The target was a haemophore haem-binding domain-containing protein from Mycobacteriaceae: MRRGMFGVPLLATTVLMSLINAPMAAAGDNDCALLLPAADQLEAVFNEIAPRGTPPWVAAQVRAPLSPLHNLSSPPGIDLRIRSNMVASQIDNGDPYRPATPERLASDLAKARDLLVAVREWCAP

The starting design was a helical minibinder of 87 residues: MKKKELKKLLDEYIDKALNAKTREEKRKIYKEFVEKGKEITGFDEDSVENAADYVRFAVQKLGPKEVKKEYKKIVKQFERILGVKLD

A model of the two together, with the target as the first chain:
């Protein structure tokens, strides 16, 4: 007789407690369902950015999480989308208004990281 | 603060940005927008750049027809980011 059936309830209890205790997005803000996954993806990509040595393909990796972010109404979400596009454009020199420099990349990255915090605070239960 | 002067600056920038053809023209008008915004408001460069960056990005993405439709939103976001009212 196998005792494996006795272990299954413990795993189910652990999963249930995780779901119950998970942070909830603000109920009245539709943006947060889009913003929170994007913020997680952006944070991972931002950790790969070095102002003086970022590979060119990182620009596309910054832009990819931004593609679902349309028609945002939350102020920190609007600002995060724009600043993250500017970070990407500093990596690949794609901004016709501002030439890419390591100093502008560092500044835009710092502002984008602050906006990740602001988005998570905005969306916190 | 000189609200009418700042609003005129914003409107002038939007018009110039919609008509600029070259990277040199775009860089020049953006620099002028930030410099004059600092003079009018007395705010630091980062504060003025944050608001100006929203406006230039919006104009670049939307184009002339959509800028006209979204004009009130553009002004409202500029006001929010800079912390002013331009009535």
């Amino acid at each position: 007789m196998r005792r494996g059936m006795f272990g299954v309830p413990l795993l189910a209890t652990t999963v249930l407690m995780s779901l119950i205790n998970a942070p909830m997005a603000a109920a009245g803000d539709n943006d947060c369902a889009l913003l929170l996954p994007a913020a997680d993806q952006l944070e991972a990509v931002f950790n790969e950015i070095a102002p003086r040595g970022t590979p060119p393909w990182v620009a596309a990796q910054v832009r990819a999480p931004l593609s679902p972010l349309h028609n945002l109404s939350s102020p920190p979400g609007i600002d995060l989308r724009i600043r993250s596009n500017m970070v990407a454009s500093q990596i690949d020199n794609g901004d016709p208004y501002r030439p890419a420099t390591p100093e502008r990349l560092a500044s835009d990255l710092a502002k984008a990281r602050d906006l990740l915090v602001a988005v998570r605070e905005w969306c916190a239960p | 603060m000189k609200k009418k002067e700042l609003k005129k600056l914003l409107d002038e920038y939007i018009d110039k940005a919609l008509n600029a053809k070259t990277r040199e023209e775009k860089r020049k008008i953006y620099k002028e927008f930030v410099e004059k915004g600092k003079e009018i408001t007395g705010f630091d460069e980062d504060s003025v750049e944050n608001a100006a960056d929203y406006v230039r990005f919006a104009v670049q993405k939307l184009g002339p027809k959509e800028v006209k439709k979204e004009y009130k939103k553009i002004v409202k976001q500029f006001e929010r980011i800079l912390g002013v009212k331009l009535d």

The site combined a helical surface, including target Asp79, Ile82, Arg83 and Met86, with a loop carrying Asp95, Pro96, Tyr97, Arg98 and Pro99. The binder's second helix faced the loop, its third spanned both surfaces, and its fourth reached target Pro75 and Asp79. Structures and mutational effects were all inferred from computer predictions, not measured. Each step mutated the best binder so far, called the baseline.

The first step, arginine 27 to leucine, was predicted to be deleterious. From the second helix, the arginine had rested against target Tyr97 and Pro99. A shorter, branched side chain may have fitted this loop poorly, but the variant could not be placed reliably.

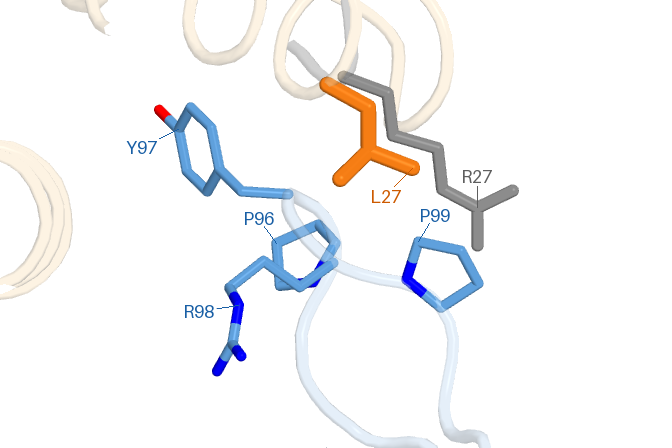
Arginine 27 to leucine is overlaid on the baseline pose, with the old side chain gray, the new orange, and target Pro96 through Pro99 blue. The close-ups each come from a single predicted structure, whose polar contacts are dashed; the description keeps to bonds found in a majority of the models.

Arginine 27 to valine with arginine 80 to leucine was disfavored by the calculation. No dependable pose emerged. Leucine could not replace the salt bridge from binder Arg80 to target Asp79, although either mutation might have been responsible.

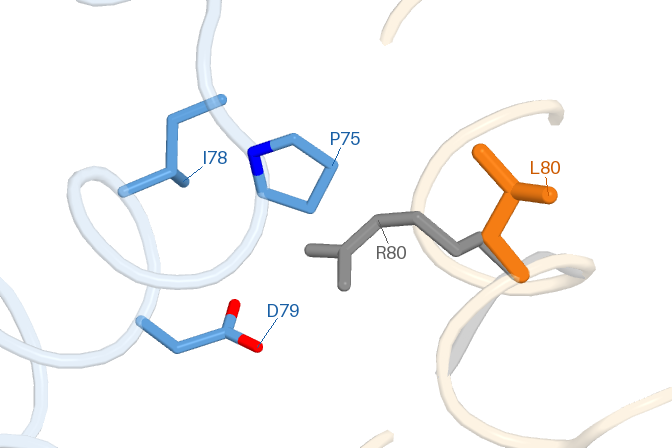
Arginine 80 to leucine is overlaid on the baseline pose near target Pro75, Ile78 and Asp79.

Arginine 27 to lysine with lysine 61 to arginine was also disfavored. Both mutations preserved charge, including that of binder position 61 near the positive target Arg81. The pose was too uncertain to explain the loss.

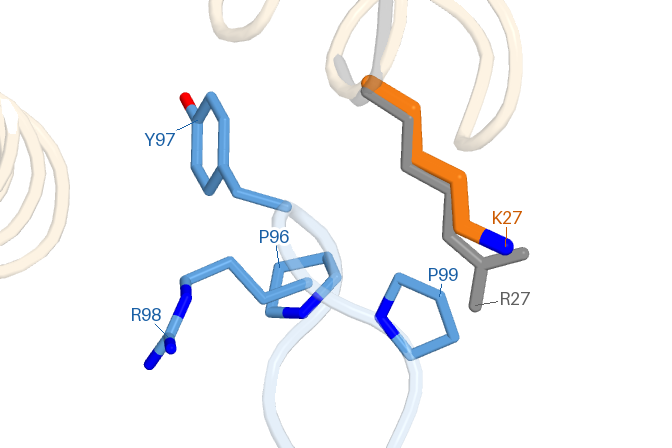
Arginine 27 to lysine is overlaid on the baseline pose near target Tyr97 and Pro99.

Glutamine 60 to valine, in the third helix, was predicted to be deleterious. Glutamine had touched target Pro96 and Tyr97. Valine is shorter and less suited to helices, either of which might explain why no convincing pose was found.

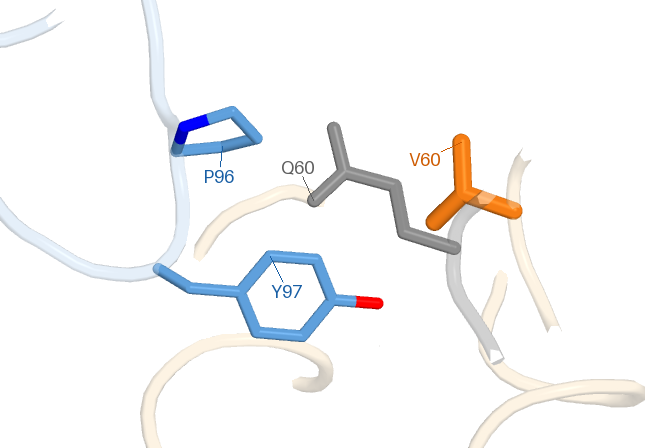
Glutamine 60 to valine is shown beside target Pro96 and Tyr97.

Asparagine 50 to tryptophan with arginine 56 to tyrosine was strongly favored, and the pair entered the baseline. Binder Trp50 traded hydrogen bonds to target Arg83 and Lys111 for packing against Lys111 and Leu115. Binder Tyr56 kept the contact with target Tyr97 and gave up a salt bridge to Asp95, but no longer held a positive charge near Arg98. That target arginine now paired with binder Asp53, suggesting relief of repulsion, though this step alone could not separate the mutations.

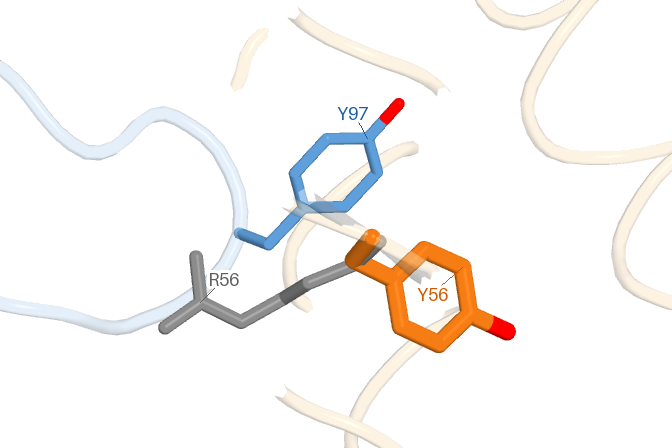
Arginine 56 to tyrosine is shown beside target Tyr97, with the old binder overlaid on the new pose.

Glutamine 60 to glutamate was predicted to be beneficial and was kept. Glutamine in this baseline touched only target Pro96, whereas glutamate reached Tyr97 too. Unlike valine, it preserved the side chain's length, which probably helped it meet the loop.

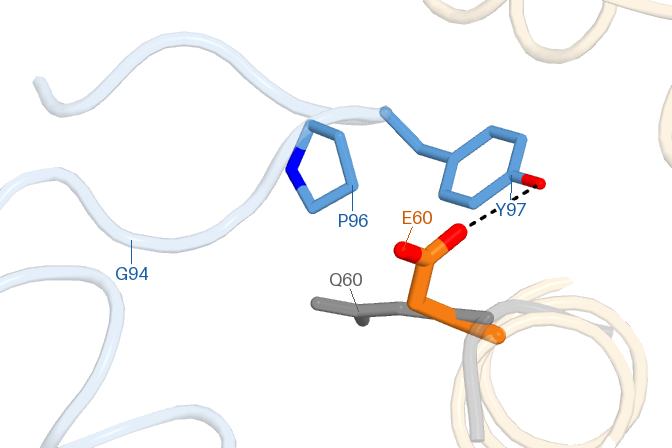
Glutamine 60 to glutamate appears with target Gly94, Pro96 and Tyr97.

Arginine 80 to threonine was strongly disfavored. The salt bridge to target Asp79 and the packing against Pro75 disappeared, and the binder shifted. A new hydrogen bond from binder Gln77 to target Asp79 apparently could not substitute for the long, charged side chain.

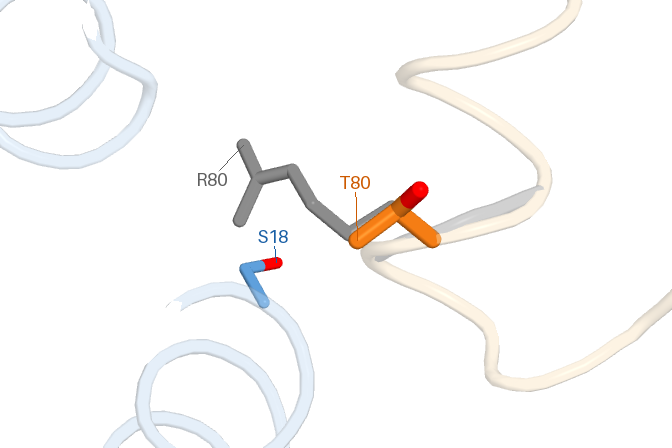
Arginine 80 to threonine appears near target Ser18, with the old binder overlaid on the new pose.

Tyrosine 56 to leucine was predicted to be neutral, so tyrosine stayed. Leucine still lay against target Tyr97, although binder Asp53 lost its salt bridge to target Arg98. In this background, an uncharged packing group seemed sufficient, with or without a ring.

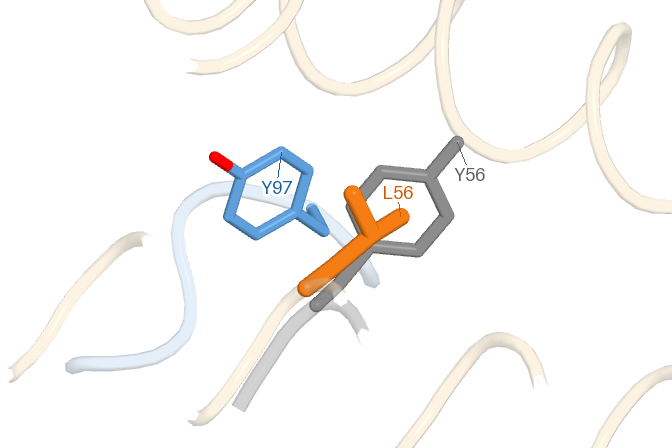
Tyrosine 56 to leucine is shown against target Tyr97.

Tryptophan 50 to asparagine, a reversion, was favored and joined the baseline. Asparagine gave up target Leu115, still touched Lys111, and recovered its hydrogen bond to Arg83. A small polar group apparently suited these charged neighbors better than a bulky ring. By implication, the gain from the earlier pair had come from binder Tyr56.

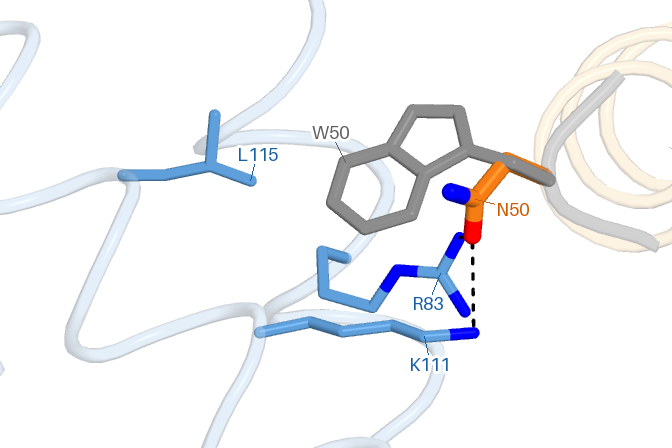
Tryptophan 50 to asparagine appears among target Arg83, Lys111 and Leu115.

Glutamate 49 to tryptophan with arginine 80 to methionine was predicted to be highly deleterious, and gave no reliable pose. Binder Glu49 had only grazed target Arg104. Methionine is long but cannot form a salt bridge with target Asp79, a plausible cause, though the tryptophan may also have contributed.

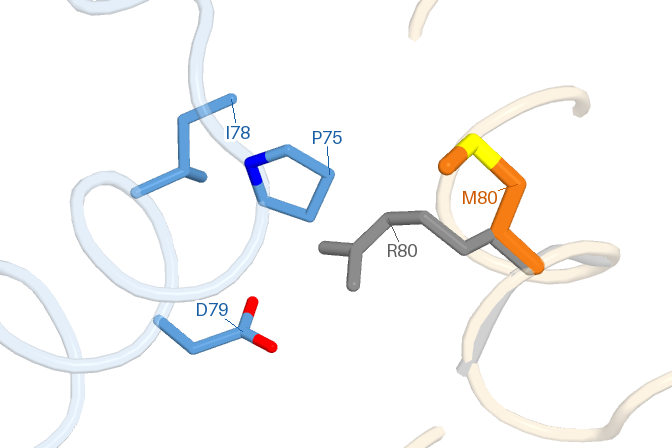
Arginine 80 to methionine is overlaid on the baseline pose near target Pro75, Ile78 and Asp79.

Alanine 58 to valine came out neutral in the calculation and was not retained. Neither residue made a lasting contact with the target. The pose shifted and binder Glu60 gained a hydrogen bond to target Tyr97, without net benefit.

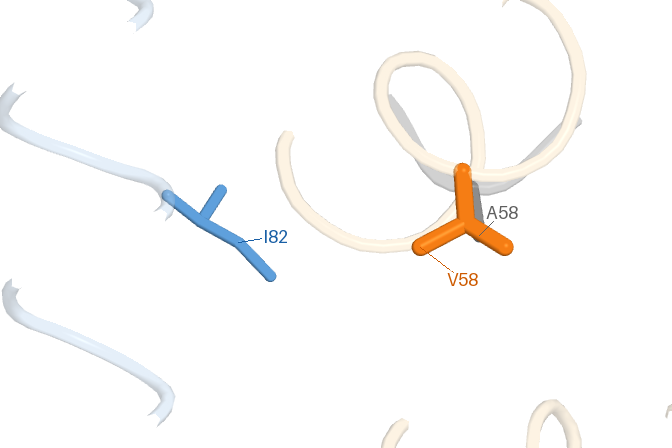
Alanine 58 to valine is shown with target Ile82.

Lysine 26 to tyrosine was heavily disfavored. From the second helix, lysine had lain against target Pro96 and Tyr97. A rigid ring may have been unable to follow the same path, but the variant's placement was uncertain.

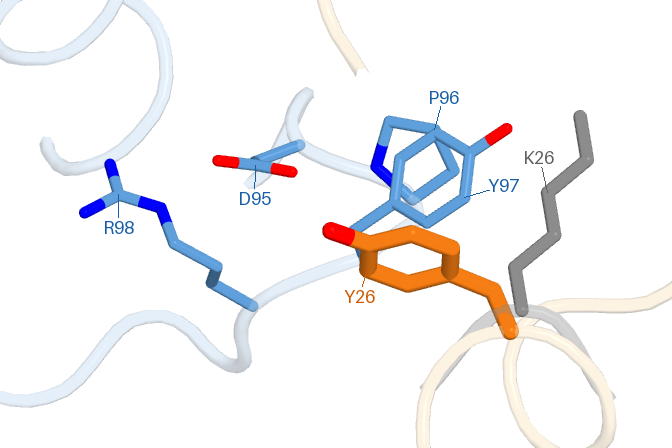
Lysine 26 to tyrosine is overlaid on the baseline pose near target Asp95 through Arg98.

Lysine 26 to threonine was likewise predicted to be highly deleterious, again without a trustworthy pose. Since both a bulky and a small replacement fared badly, the loop probably preferred lysine's flexible reach, its charge, or both.

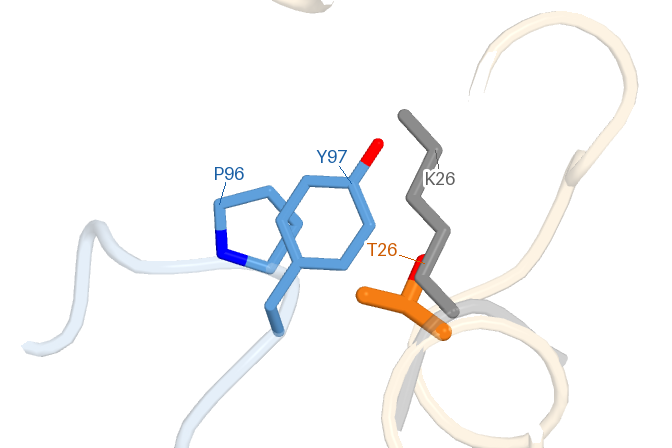
Lysine 26 to threonine is overlaid on the baseline pose near target Pro96 and Tyr97.

Arginine 23 to proline with glutamate 60 to proline was strongly disfavored by the calculation. Binder Arg23 had hydrogen-bonded to the backbone of target Asn93, and both original residues had packed against the loop. The prolines merely brushed target Pro96 and Tyr97, respectively. Lacking a backbone amide hydrogen, either proline could also have disturbed its helix.

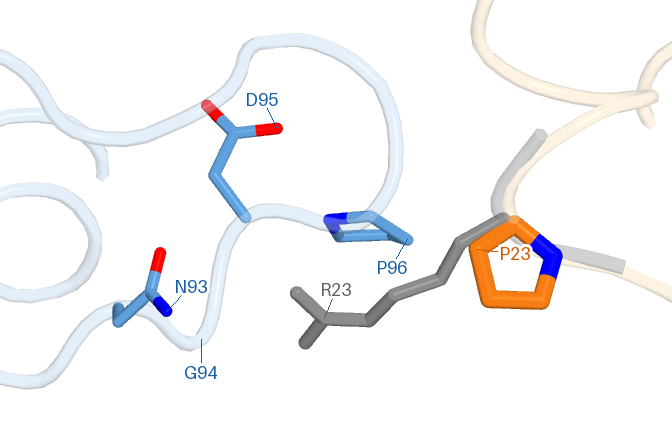
Arginine 23 to proline appears beside target Asn93 through Pro96.

Isoleucine 29 to valine with lysine 61 to glutamate was predicted to be beneficial, and both were carried forward. Neither original residue had a steady target contact in the baseline, nor did Val29, but binder Glu61 formed a salt bridge with target Arg81. Binder Tyr56 also gained packing against target Met86 and Asp95, with a hydrogen bond to the latter. The charge reversal offered the simplest explanation, although it was not tested alone.

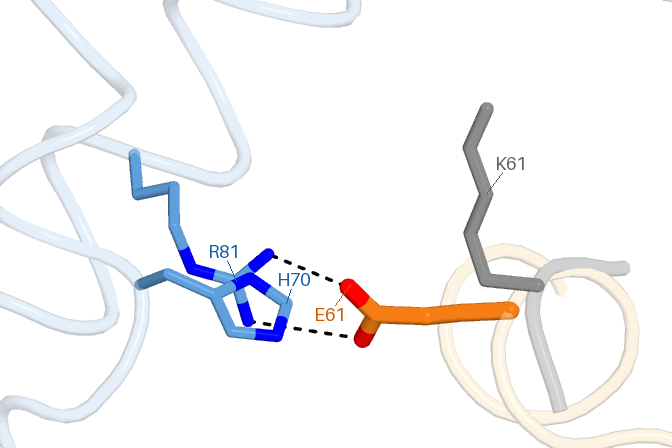
Lysine 61 to glutamate is shown with target His70 and Arg81.

Lysine 26 to arginine with tyrosine 56 to leucine was disfavored. Binder Arg26 preserved the contacts with target Pro96 and Tyr97. Binder Leu56 held only target Tyr97, through packing and a backbone hydrogen bond, whereas tyrosine had also touched Met86 and hydrogen-bonded to Asp95 and Arg98. The once neutral leucine may have become costly because tyrosine now did more, but an effect of the arginine could not be excluded.

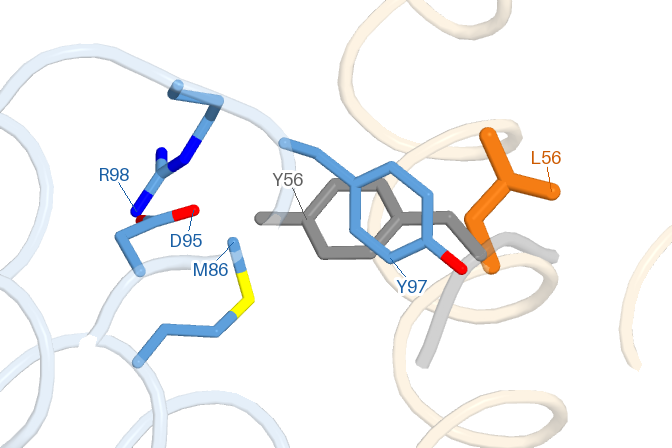
Tyrosine 56 to leucine appears among target Met86, Asp95, Tyr97 and Arg98.

Phenylalanine 57 to tyrosine was predicted to be severely deleterious. The ring kept target Ile82 and Met86 but lost Asn85, and neighboring binder Tyr56 lost its hold on target Met86 and Asp95. The added hydroxyl may have been hard to accommodate on this largely nonpolar patch. New hydrogen bonds from binder Arg23 and Arg27 to the backbone of target Asp95 did not compensate.

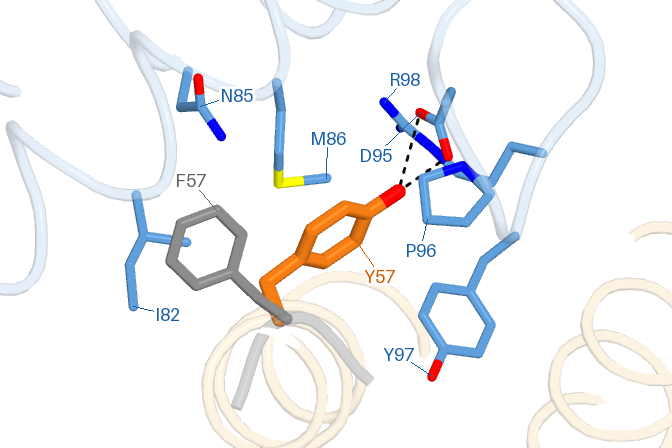
Phenylalanine 57 to tyrosine is shown with target Ile82, Asn85, Met86 and Asp95 through Arg98.

The best design overall, strongly favored over the start by the calculation, carried Val29, Tyr56, Glu60 and Glu61: MKKKELKKLLDEYIDKALNAKTREEKRKVYKEFVEKGKEITGFDEDSVENAADYVYFAVEELGPKEVKKEYKKIVKQFERILGVKLD

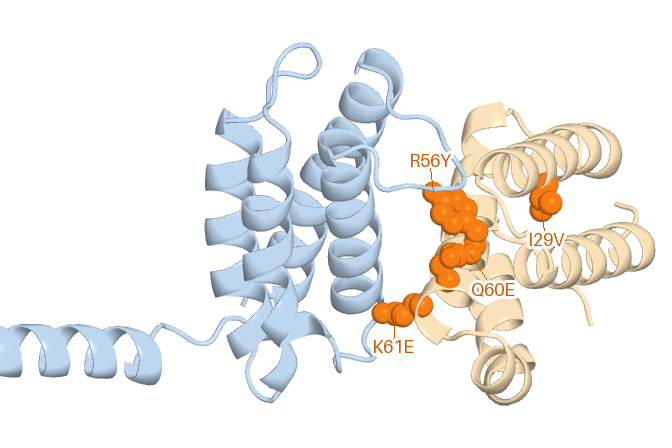
The final complex shows the target in pale blue and the binder in pale orange, with side chains changed from the start as orange spheres.

Taken together, the predictions favored a binder that surrounded target Pro96 and Tyr97 with long side chains, namely Arg23, Lys26, Arg27 and Glu60, alongside the ring of Tyr30. At binder position 56 they favored an uncharged packing residue, with tyrosine offering hydrogen bonds as well. On the helical surface, they preferred binder Phe57 against target Ile82 and Met86, bordered by polar partners: binder Asn50 and Asp53 for target Arg83, binder Arg80 for target Asp79, and probably binder Glu61 for target Arg81.

The binder changes to avoid, by the same predictions, were short or branched side chains at positions 26, 27 and 60, bulky rings at 26 and 50, arginine at 56, a hydroxyl on the ring at 57, loss of the arginine at 80, and prolines in the helices facing the loop.